The target is small ribosomal subunit protein bS16 from the Microgenomates group.

Target sequence: MAVAIKLIRYGKKGQPSYRIVAIDKREKRNGPYIEKIGLYNPITSPPQLTINKERYDYWLMKGAELSEGMIKLKKQLNKSFIKQK

Starting antibody Fv, numbered sequentially along each chain: VH: EVQLVESGGGLVQPGGSLRLSCVASGLTLSNYAMSWVRQAPGKGLEWVSAISGYDGRTYYSDSVKGRFTISRDSSMNTLYLQMDSLRVEDTAVYFCARAFSSGGRSYGITPDGFDYWGQGTLVTVSS VL: QSVVTQPPSVSAAPGQKVTISCSGGSFDAGLLEVSWYQQLPGTAPKLLIYDLDKRLSGIPDRFSGSKSGTSATLDITGLQTGDEADYYCGTQDFSKNIIVFGGGTKLTVL

Folding the sequences together gives this model.
Amino acid sequence: MAVAIKLIRYGKKGQPSYRIVAIDKREKRNGPYIEKIGLYNPITSPPQLTINKERYDYWLMKGAELSEGMIKLKKQLNKSFIKQK
Amino acid sequence: EVQLVESGGGLVQPGGSLRLSCVASGLTLSNYAMSWVRQAPGKGLEWVSAISGYDGRTYYSDSVKGRFTISRDSSMNTLYLQMDSLRVEDTAVYFCARAFSSGGRSYGITPDGFDYWGQGTLVTVSS
Amino acid sequence: QSVVTQPPSVSAAPGQKVTISCSGGSFDAGLLEVSWYQQLPGTAPKLLIYDLDKRLSGIPDRFSGSKSGTSATLDITGLQTGDEADYYCGTQDFSKNIIVFGGGTKLTVL
Repeated sequence: MAVAIKLIRYGKKGQPSYRIVAIDKREKRNGPYIEKIGLYNPITSPPQLTINKERYDYWLMKGAELSEGMIKLKKQLNKSFIKQK
Repeated sequence: EVQLVESGGGLVQPGGSLRLSCVASGLTLSNYAMSWVRQAPGKGLEWVSAISGYDGRTYYSDSVKGRFTISRDSSMNTLYLQMDSLRVEDTAVYFCARAFSSGGRSYGITPDGFDYWGQGTLVTVSS
Repeated sequence: QSVVTQPPSVSAAPGQKVTISCSGGSFDAGLLEVSWYQQLPGTAPKLLIYDLDKRLSGIPDRFSGSKSGTSATLDITGLQTGDEADYYCGTQDFSKNIIVFGGGTKLTVL
């Protein structure tokens, strides 16, 4: 079983928010995820993001792949971290 | 039919110990994240501790960390809370509760909510 | 640690509507993973609403969840004397692996 870390959309029309989940890569788009590890709300200013670091690191250590959405989100976070030094 | 039944509460002096049990029927405990939630008399709900499904990772509120230990016994289908170094402020009804996740497996301790609760067991810490 | 605030009490007559709010720390981040519980006197809590606005199977549609700004709300319409209970919201802090409940709201049906 191969695991991915993905964004899945939830929230009302016009008010998008996302769950960050660990999911079996072979599951359908809206299939059951393994566990919820974070939340992302892109429409606030600044956008809000919360990740359970322990579970995120655990799945990465187990070889989880980041979805395209997560790769883009991670790049945005890295830009912020560069400023903080 | 899912049932959760707590036991092991009672009267104990400060500094004492108790072990609470929560026996499950109609579900396999190790497939779910499980929590202890307490309620002091006349007060609100306070989350105490959780154990994740499958890998059994344990988590504690700051108020009990280092004094309480959550565990489970899969052969007995029973959740435990070992409470040591009890304080008067630990006086409460203690509930066990099952994690619920509508879009996923109920392994993680950050669920959509708790859909099954026991009836609670009273712990009174008094000199 | 985050504090989740609810009004301590609300009241209305049978047949009327009440709204109970839930606000505070984690909600200020706009991350509204909220559940609502009913606790009848002398009983365990009962899950009504999960994921902010989704009713658990078997819960009457006169119970509804929503948000207003950075607050979550529970609406109860067509109030019945059997609705007299304490109501709690619950949320999580993913970064700390903890669950946080609001302080509770006592509903009186007059």

Every structure and outcome here is a computed prediction, not a laboratory measurement.

## Step 1: heavy G103R + light L31S

Heavy Gly103, in CDR-H3, shares a backbone hydrogen bond with target Tyr33. Light Leu31, in CDR-L1, rests against target Leu39 and Gln48. Against the target, this variant is predicted to perform better than the starting design, and it becomes the reference.

Heavy Arg103 hydrogen-bonds to the backbone of target Arg29 and Gly31 and lies along Asn30, Gly31 and Tyr33, while light Ser31 only grazes the target. Heavy Tyr54 gains contact with target Ile34 and Trp59. Heavy Gly108 gains a backbone bond to target Ile34, and heavy Arg105 loses its own to target Tyr33. This resettling may explain the gain, but neither edit can be credited alone.

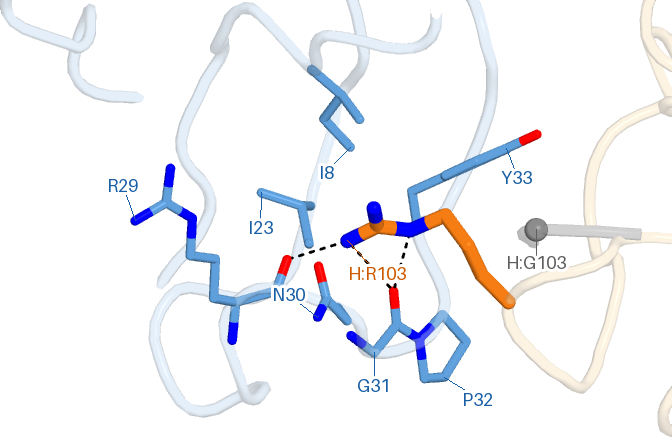
Heavy G103R, old residue in gray and new in orange, with target residues including Arg29, Asn30, Gly31 and Tyr33 in blue. The close-ups each come from a single predicted structure, whose polar contacts are dashed; a bond that most other predictions lack is treated as absent in the text.

## Step 2: light G30F

Light Gly30, in CDR-L1, hydrogen-bonds through its backbone to target Asn41. The binder bearing G30F is expected to engage the target about as tightly as the reference, which stays.

The phenylalanine finds no lasting partner, and hydrogen bonds from light Glu33 to target Tyr10 and light Asn97 to target Asn52 disappear. These bonds appear dispensable.

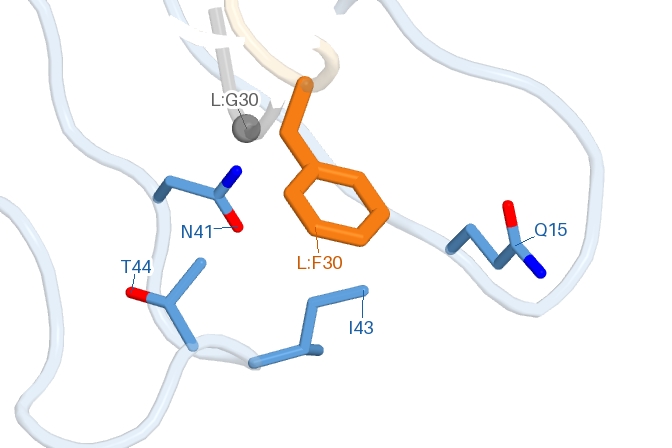
Light G30F with target Gln15, Asn41, Ile43 and Thr44.

## Step 3: light L32I

Light Leu32, in CDR-L1, sits against target Tyr10 and Ser17. Predicted effect of L32I: neutral for binding, so it is not kept.

Isoleucine retains only the Tyr10 contact, and light Glu33 loses its hydrogen bond to that tyrosine. Either aliphatic shape seems adequate beside the ring.

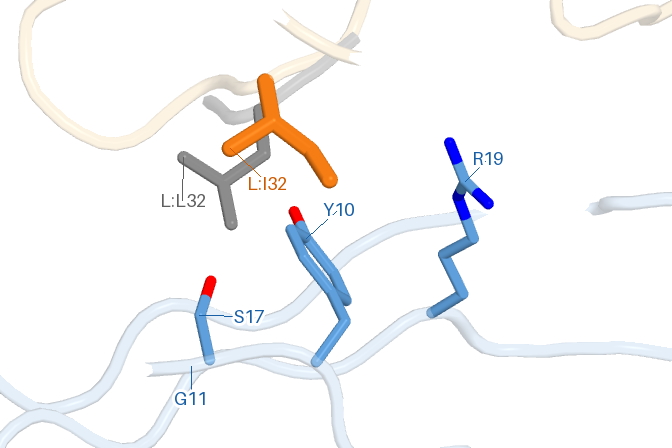
Light L32I with target Tyr10, Gly11, Ser17 and Arg19.

## Step 4: light N97Y

Light Asn97, in CDR-L3, hydrogen-bonds to target Asn52. The N97Y variant is predicted to outperform the reference and replaces it.

Tyrosine lies against target Asn52 and Arg55 and hydrogen-bonds to Glu35 and the Lys36 backbone. Light Ser95 adds a backbone bond to target Asn52. The larger, uncharged side chain probably helps by covering more surface.

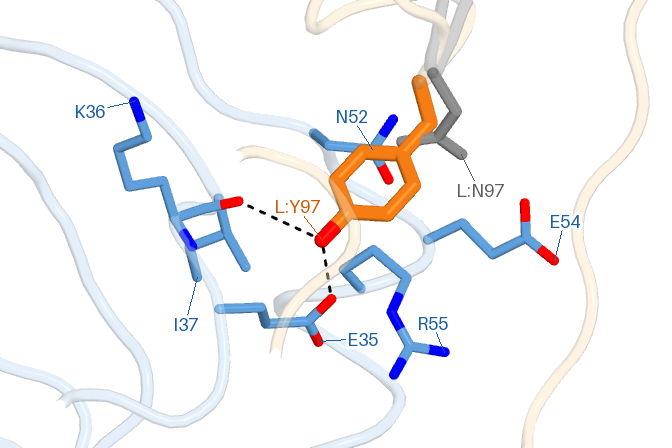
Light N97Y with target Glu35, Lys36, Asn52 and Arg55.

## Step 5: heavy T110D

Heavy Thr110, in CDR-H3, holds target Lys36 through packing and hydrogen bonds involving both backbones. The binder bearing T110D is predicted to engage less tightly than the reference and is dropped.

Aspartate makes the same contacts, so they do not explain the loss. The cost may lie in partly burying a charge near target Glu35.

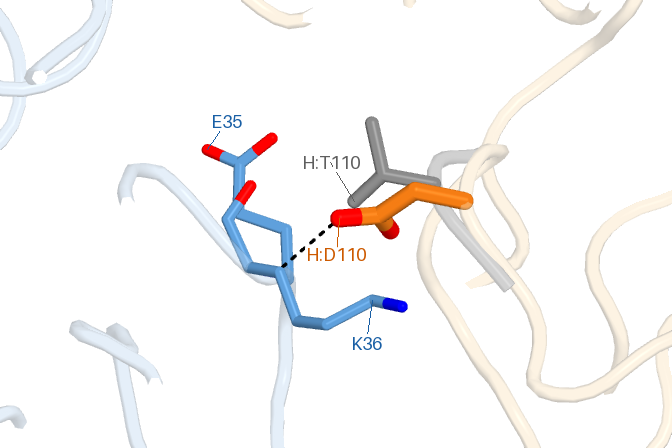
Heavy T110D with target Glu35 and Lys36.

## Step 6: heavy G108F

Heavy Gly108, in CDR-H3, bonds backbone to backbone with target Ile34. Computed effect of G108F: unfavorable for binding, and the reference stands.

Phenylalanine touches target Ile34 and Glu35, but the backbone bond goes, as does the packing of light Glu33 against target Lys36. A side chain here likely keeps the backbones apart.

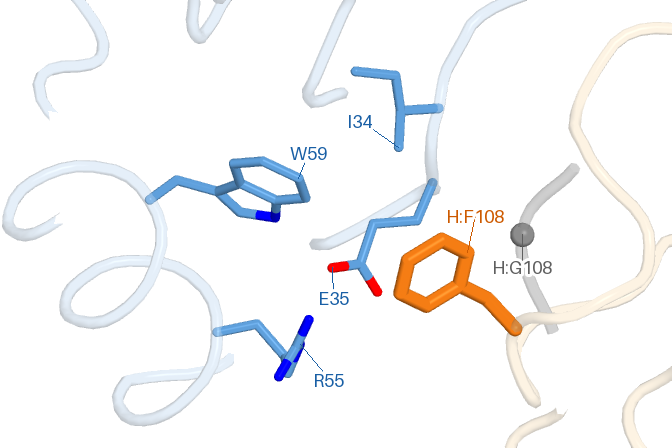
Heavy G108F with target Ile34, Glu35, Arg55 and Trp59.

## Step 7: heavy R103T

Heavy Arg103 touches target Ile8, Asn30, Gly31 and Tyr33 and bonds to the backbone of Arg29 and Gly31. In the prediction, the R103T variant performs on par with the reference, so arginine stays.

Threonine only skims target Asn30 through Tyr33, and heavy Thr110 loses its packing against target Lys36. The arginine's extensive contacts apparently matter less than their appearance suggests.

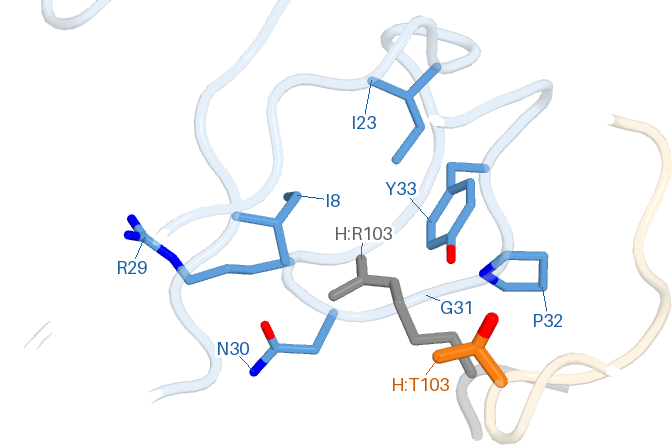
Heavy R103T with target Arg29, Asn30, Gly31, Pro32 and Tyr33.

## Step 8: heavy Y54R + heavy G108A

Heavy Tyr54, in CDR-H2, covers target Ile34 and Trp59, while heavy Gly108 bonds to the Ile34 backbone. The binder bearing both edits is expected to hold the target less tightly than the reference, and neither is kept.

Heavy Arg54 has no stable partner, and heavy Ala108 merely brushes target Tyr33 and Ile34. Heavy Arg103 shifts toward target Arg9 and Tyr10, and heavy Arg57 gains a salt bridge with target Glu35. Lost hydrophobic cover, the lost backbone bond or both could be responsible.

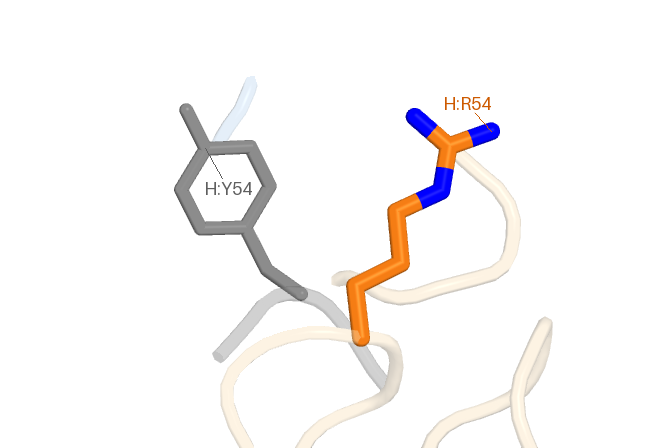
Heavy Y54R, with the old binder overlaid on the new pose and no target residue near enough to draw.

## Step 9: light Y97R

Light Tyr97 links target Glu35 and Lys36 with Asn52 and Arg55. Predicted effect of Y97R: strongly unfavorable for binding, so tyrosine stays.

The complex cannot be modelled reliably, leaving no contacts to read. Repulsion from target Arg55 is a plausible cause.

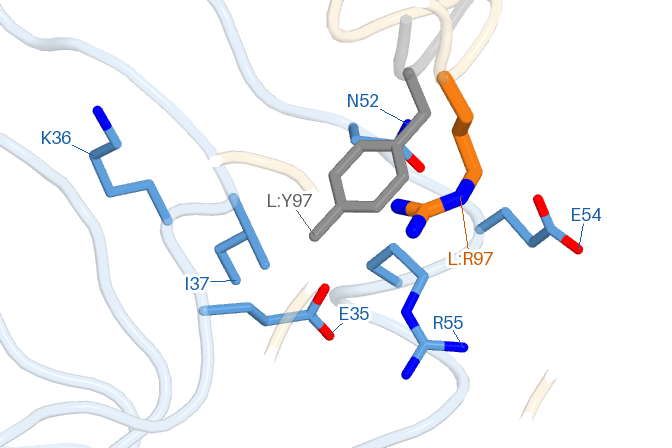
Light Y97R with target Glu35, Lys36, Asn52 and Arg55.

## Step 10: heavy G108R

Arginine replaces heavy Gly108, the backbone partner of target Ile34. Against the target, this variant is computed to perform far worse than the reference and is discarded.

No dependable binding arrangement emerges. As with phenylalanine, bulk probably obstructs the close approach that glycine allows.

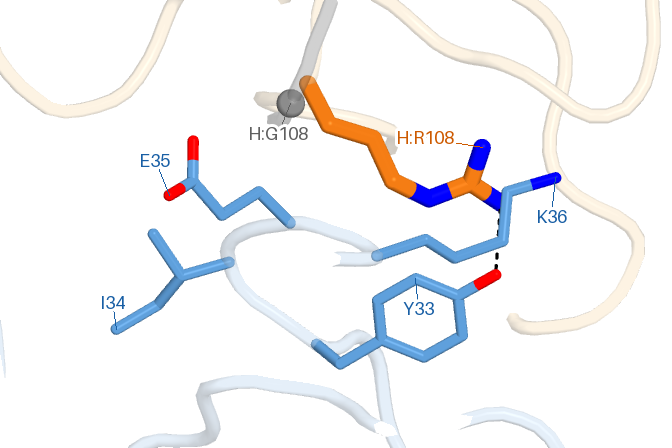
Heavy G108R with target Tyr33, Ile34, Glu35 and Lys36.

## Step 11: light D51G

Light Asp51, in CDR-L2, forms a salt bridge with target Arg19. The binder bearing D51G is predicted to engage about as tightly as the reference, which is retained.

Glycine just grazes target Tyr10. Heavy Asp112 also loses its bridge to target Arg19, and light Glu33 its packing against target Lys36. However, Arg19 gains packing from light Glu33 and a bond to the light Ser31 backbone, which may compensate.

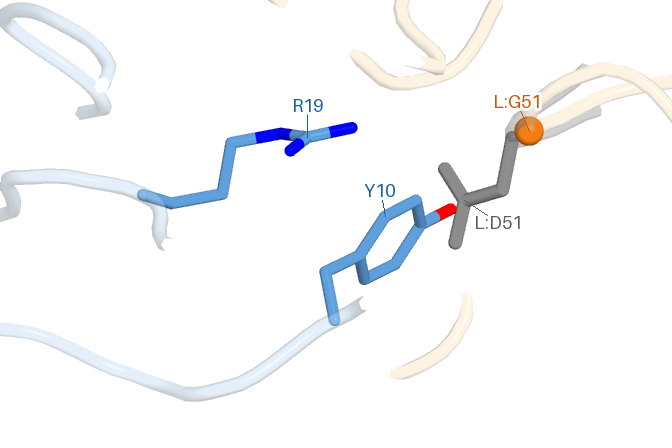
Light D51G with target Tyr10 and Arg19.

## Step 12: heavy D112V

Heavy Asp112, in CDR-H3, forms salt bridges with target Arg19 and Lys36 and a hydrogen bond with Tyr33. Modelled effect of D112V: strongly unfavorable for binding, and it is rejected.

The binder's placement becomes uncertain. Valine offers neither charge nor side-chain hydrogen bonds, likely leaving this basic patch poorly matched.

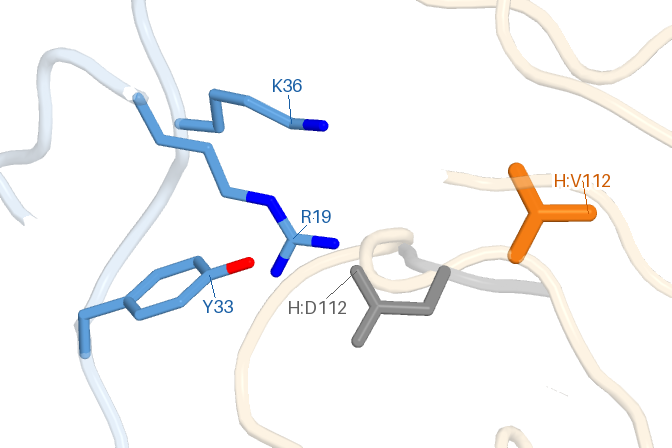
Heavy D112V with target Arg19, Tyr33 and Lys36.

## Step 13: light Y97L

Light Tyr97 hydrogen-bonds to target Glu35 and Lys36 and leans on Asn52 and Arg55. The Y97L variant is predicted to perform on par with the reference and is not adopted.

Leucine keeps the packing without the hydrogen bonds, suggesting that uncharged bulk supplies most of tyrosine's benefit.

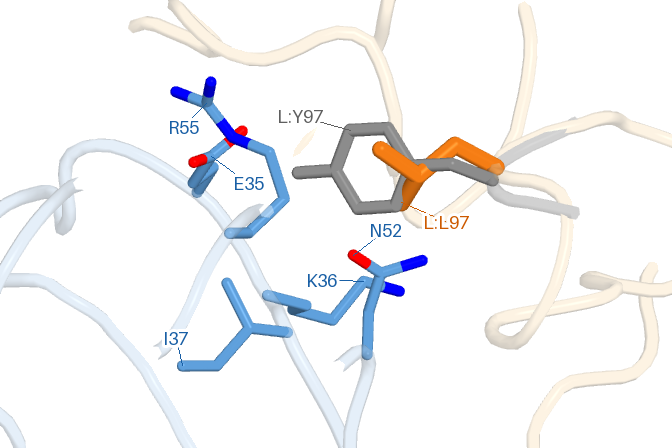
Light Y97L with target Glu35, Lys36, Asn52 and Arg55.

## Step 14: light Y97E

Glutamate replaces light Tyr97, which contacts both acidic Glu35 and basic Arg55 on the target. This binder is expected to engage less tightly than the reference and is set aside.

Light Glu97 forms a salt bridge with target Arg55 but sits close to Glu35, and light Ser95 loses its bond to target Asn52. Between opposite charges, a side chain of either sign probably meets repulsion.

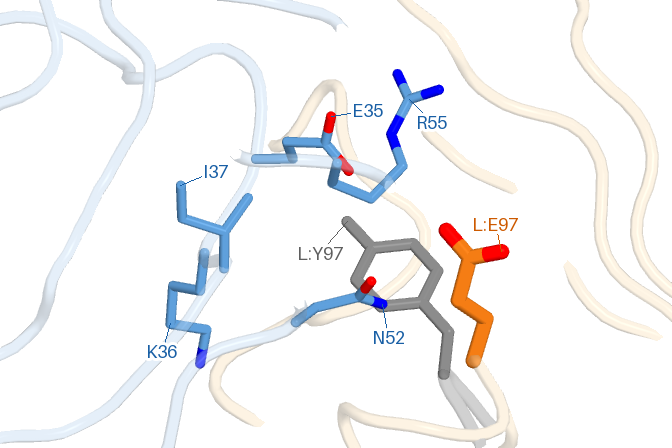
Light Y97E with target Glu35, Asn52 and Arg55.

## Step 15: heavy D112Y

Tyrosine replaces heavy Asp112, the partner of target Arg19, Tyr33 and Lys36. Predicted effect of D112Y: strongly unfavorable for binding, so aspartate remains.

No trustworthy complex results. Together with valine, this points to a need for negative charge, although size may also contribute.

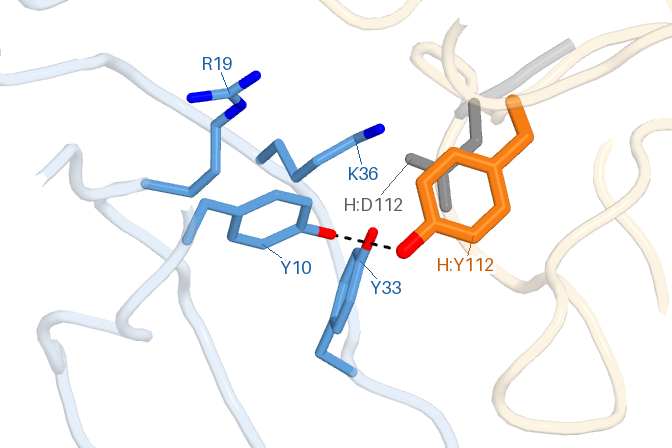
Heavy D112Y with target Tyr10, Arg19, Tyr33 and Lys36.

## Step 16: heavy R105K

Heavy Arg105, in CDR-H3, makes only glancing contact with target Pro32. Against the target, the R105K variant is predicted to perform better than the reference and takes its place.

Lysine settles against Pro32. With charge unchanged, its slimmer side chain may simply fit the proline ring better.

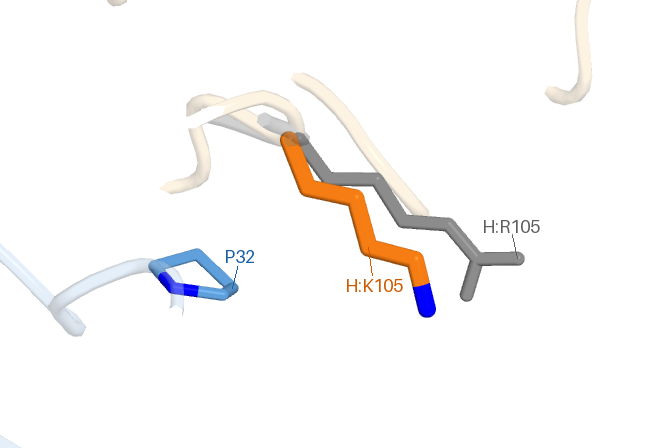
Heavy R105K with target Pro32.

## The resulting design

The best design carries heavy G103R + heavy R105K + light L31S + light N97Y. It is predicted to bind far better than the start, with moderate confidence in the modelled interface.

Final sequence: VH: EVQLVESGGGLVQPGGSLRLSCVASGLTLSNYAMSWVRQAPGKGLEWVSAISGYDGRTYYSDSVKGRFTISRDSSMNTLYLQMDSLRVEDTAVYFCARAFSSRGKSYGITPDGFDYWGQGTLVTVSS VL: QSVVTQPPSVSAAPGQKVTISCSGGSFDAGSLEVSWYQQLPGTAPKLLIYDLDKRLSGIPDRFSGSKSGTSATLDITGLQTGDEADYYCGTQDFSKYIIVFGGGTKLTVL

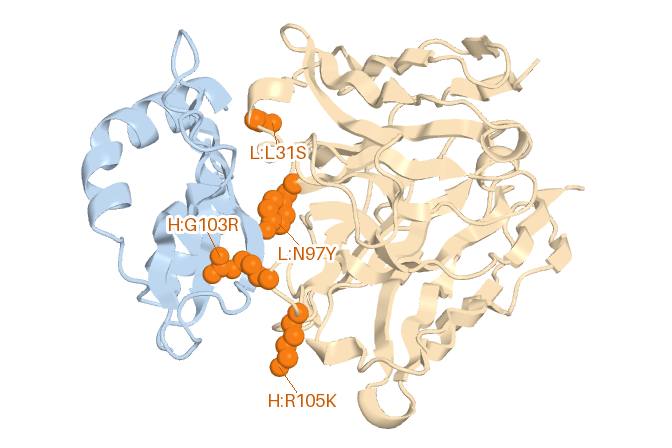
The final complex, with the target pale blue, the binder pale orange and side chains changed from the start as orange spheres.

## What the target wants

The predictions favor a small acidic side chain at heavy 112, facing target Arg19 and Lys36, and glycine at heavy 108, against the target Ile34 backbone. Light 97 does best with a bulky, uncharged residue such as tyrosine or leucine. Lysine is preferred to arginine at heavy 105, and threonine to aspartate at heavy 110.

Heavy Tyr54 covers target Ile34 and Trp59 but is never edited alone. Light Glu33, at the basic patch, and light Phe94, along target Lys36 to Leu39, are also prominent, though untested. Heavy 103 and light 30, 32 and 51 tolerate the single edits tried.

The predictions argue against removing the charge at heavy 112, adding bulk at heavy 108, or placing either charge at light 97.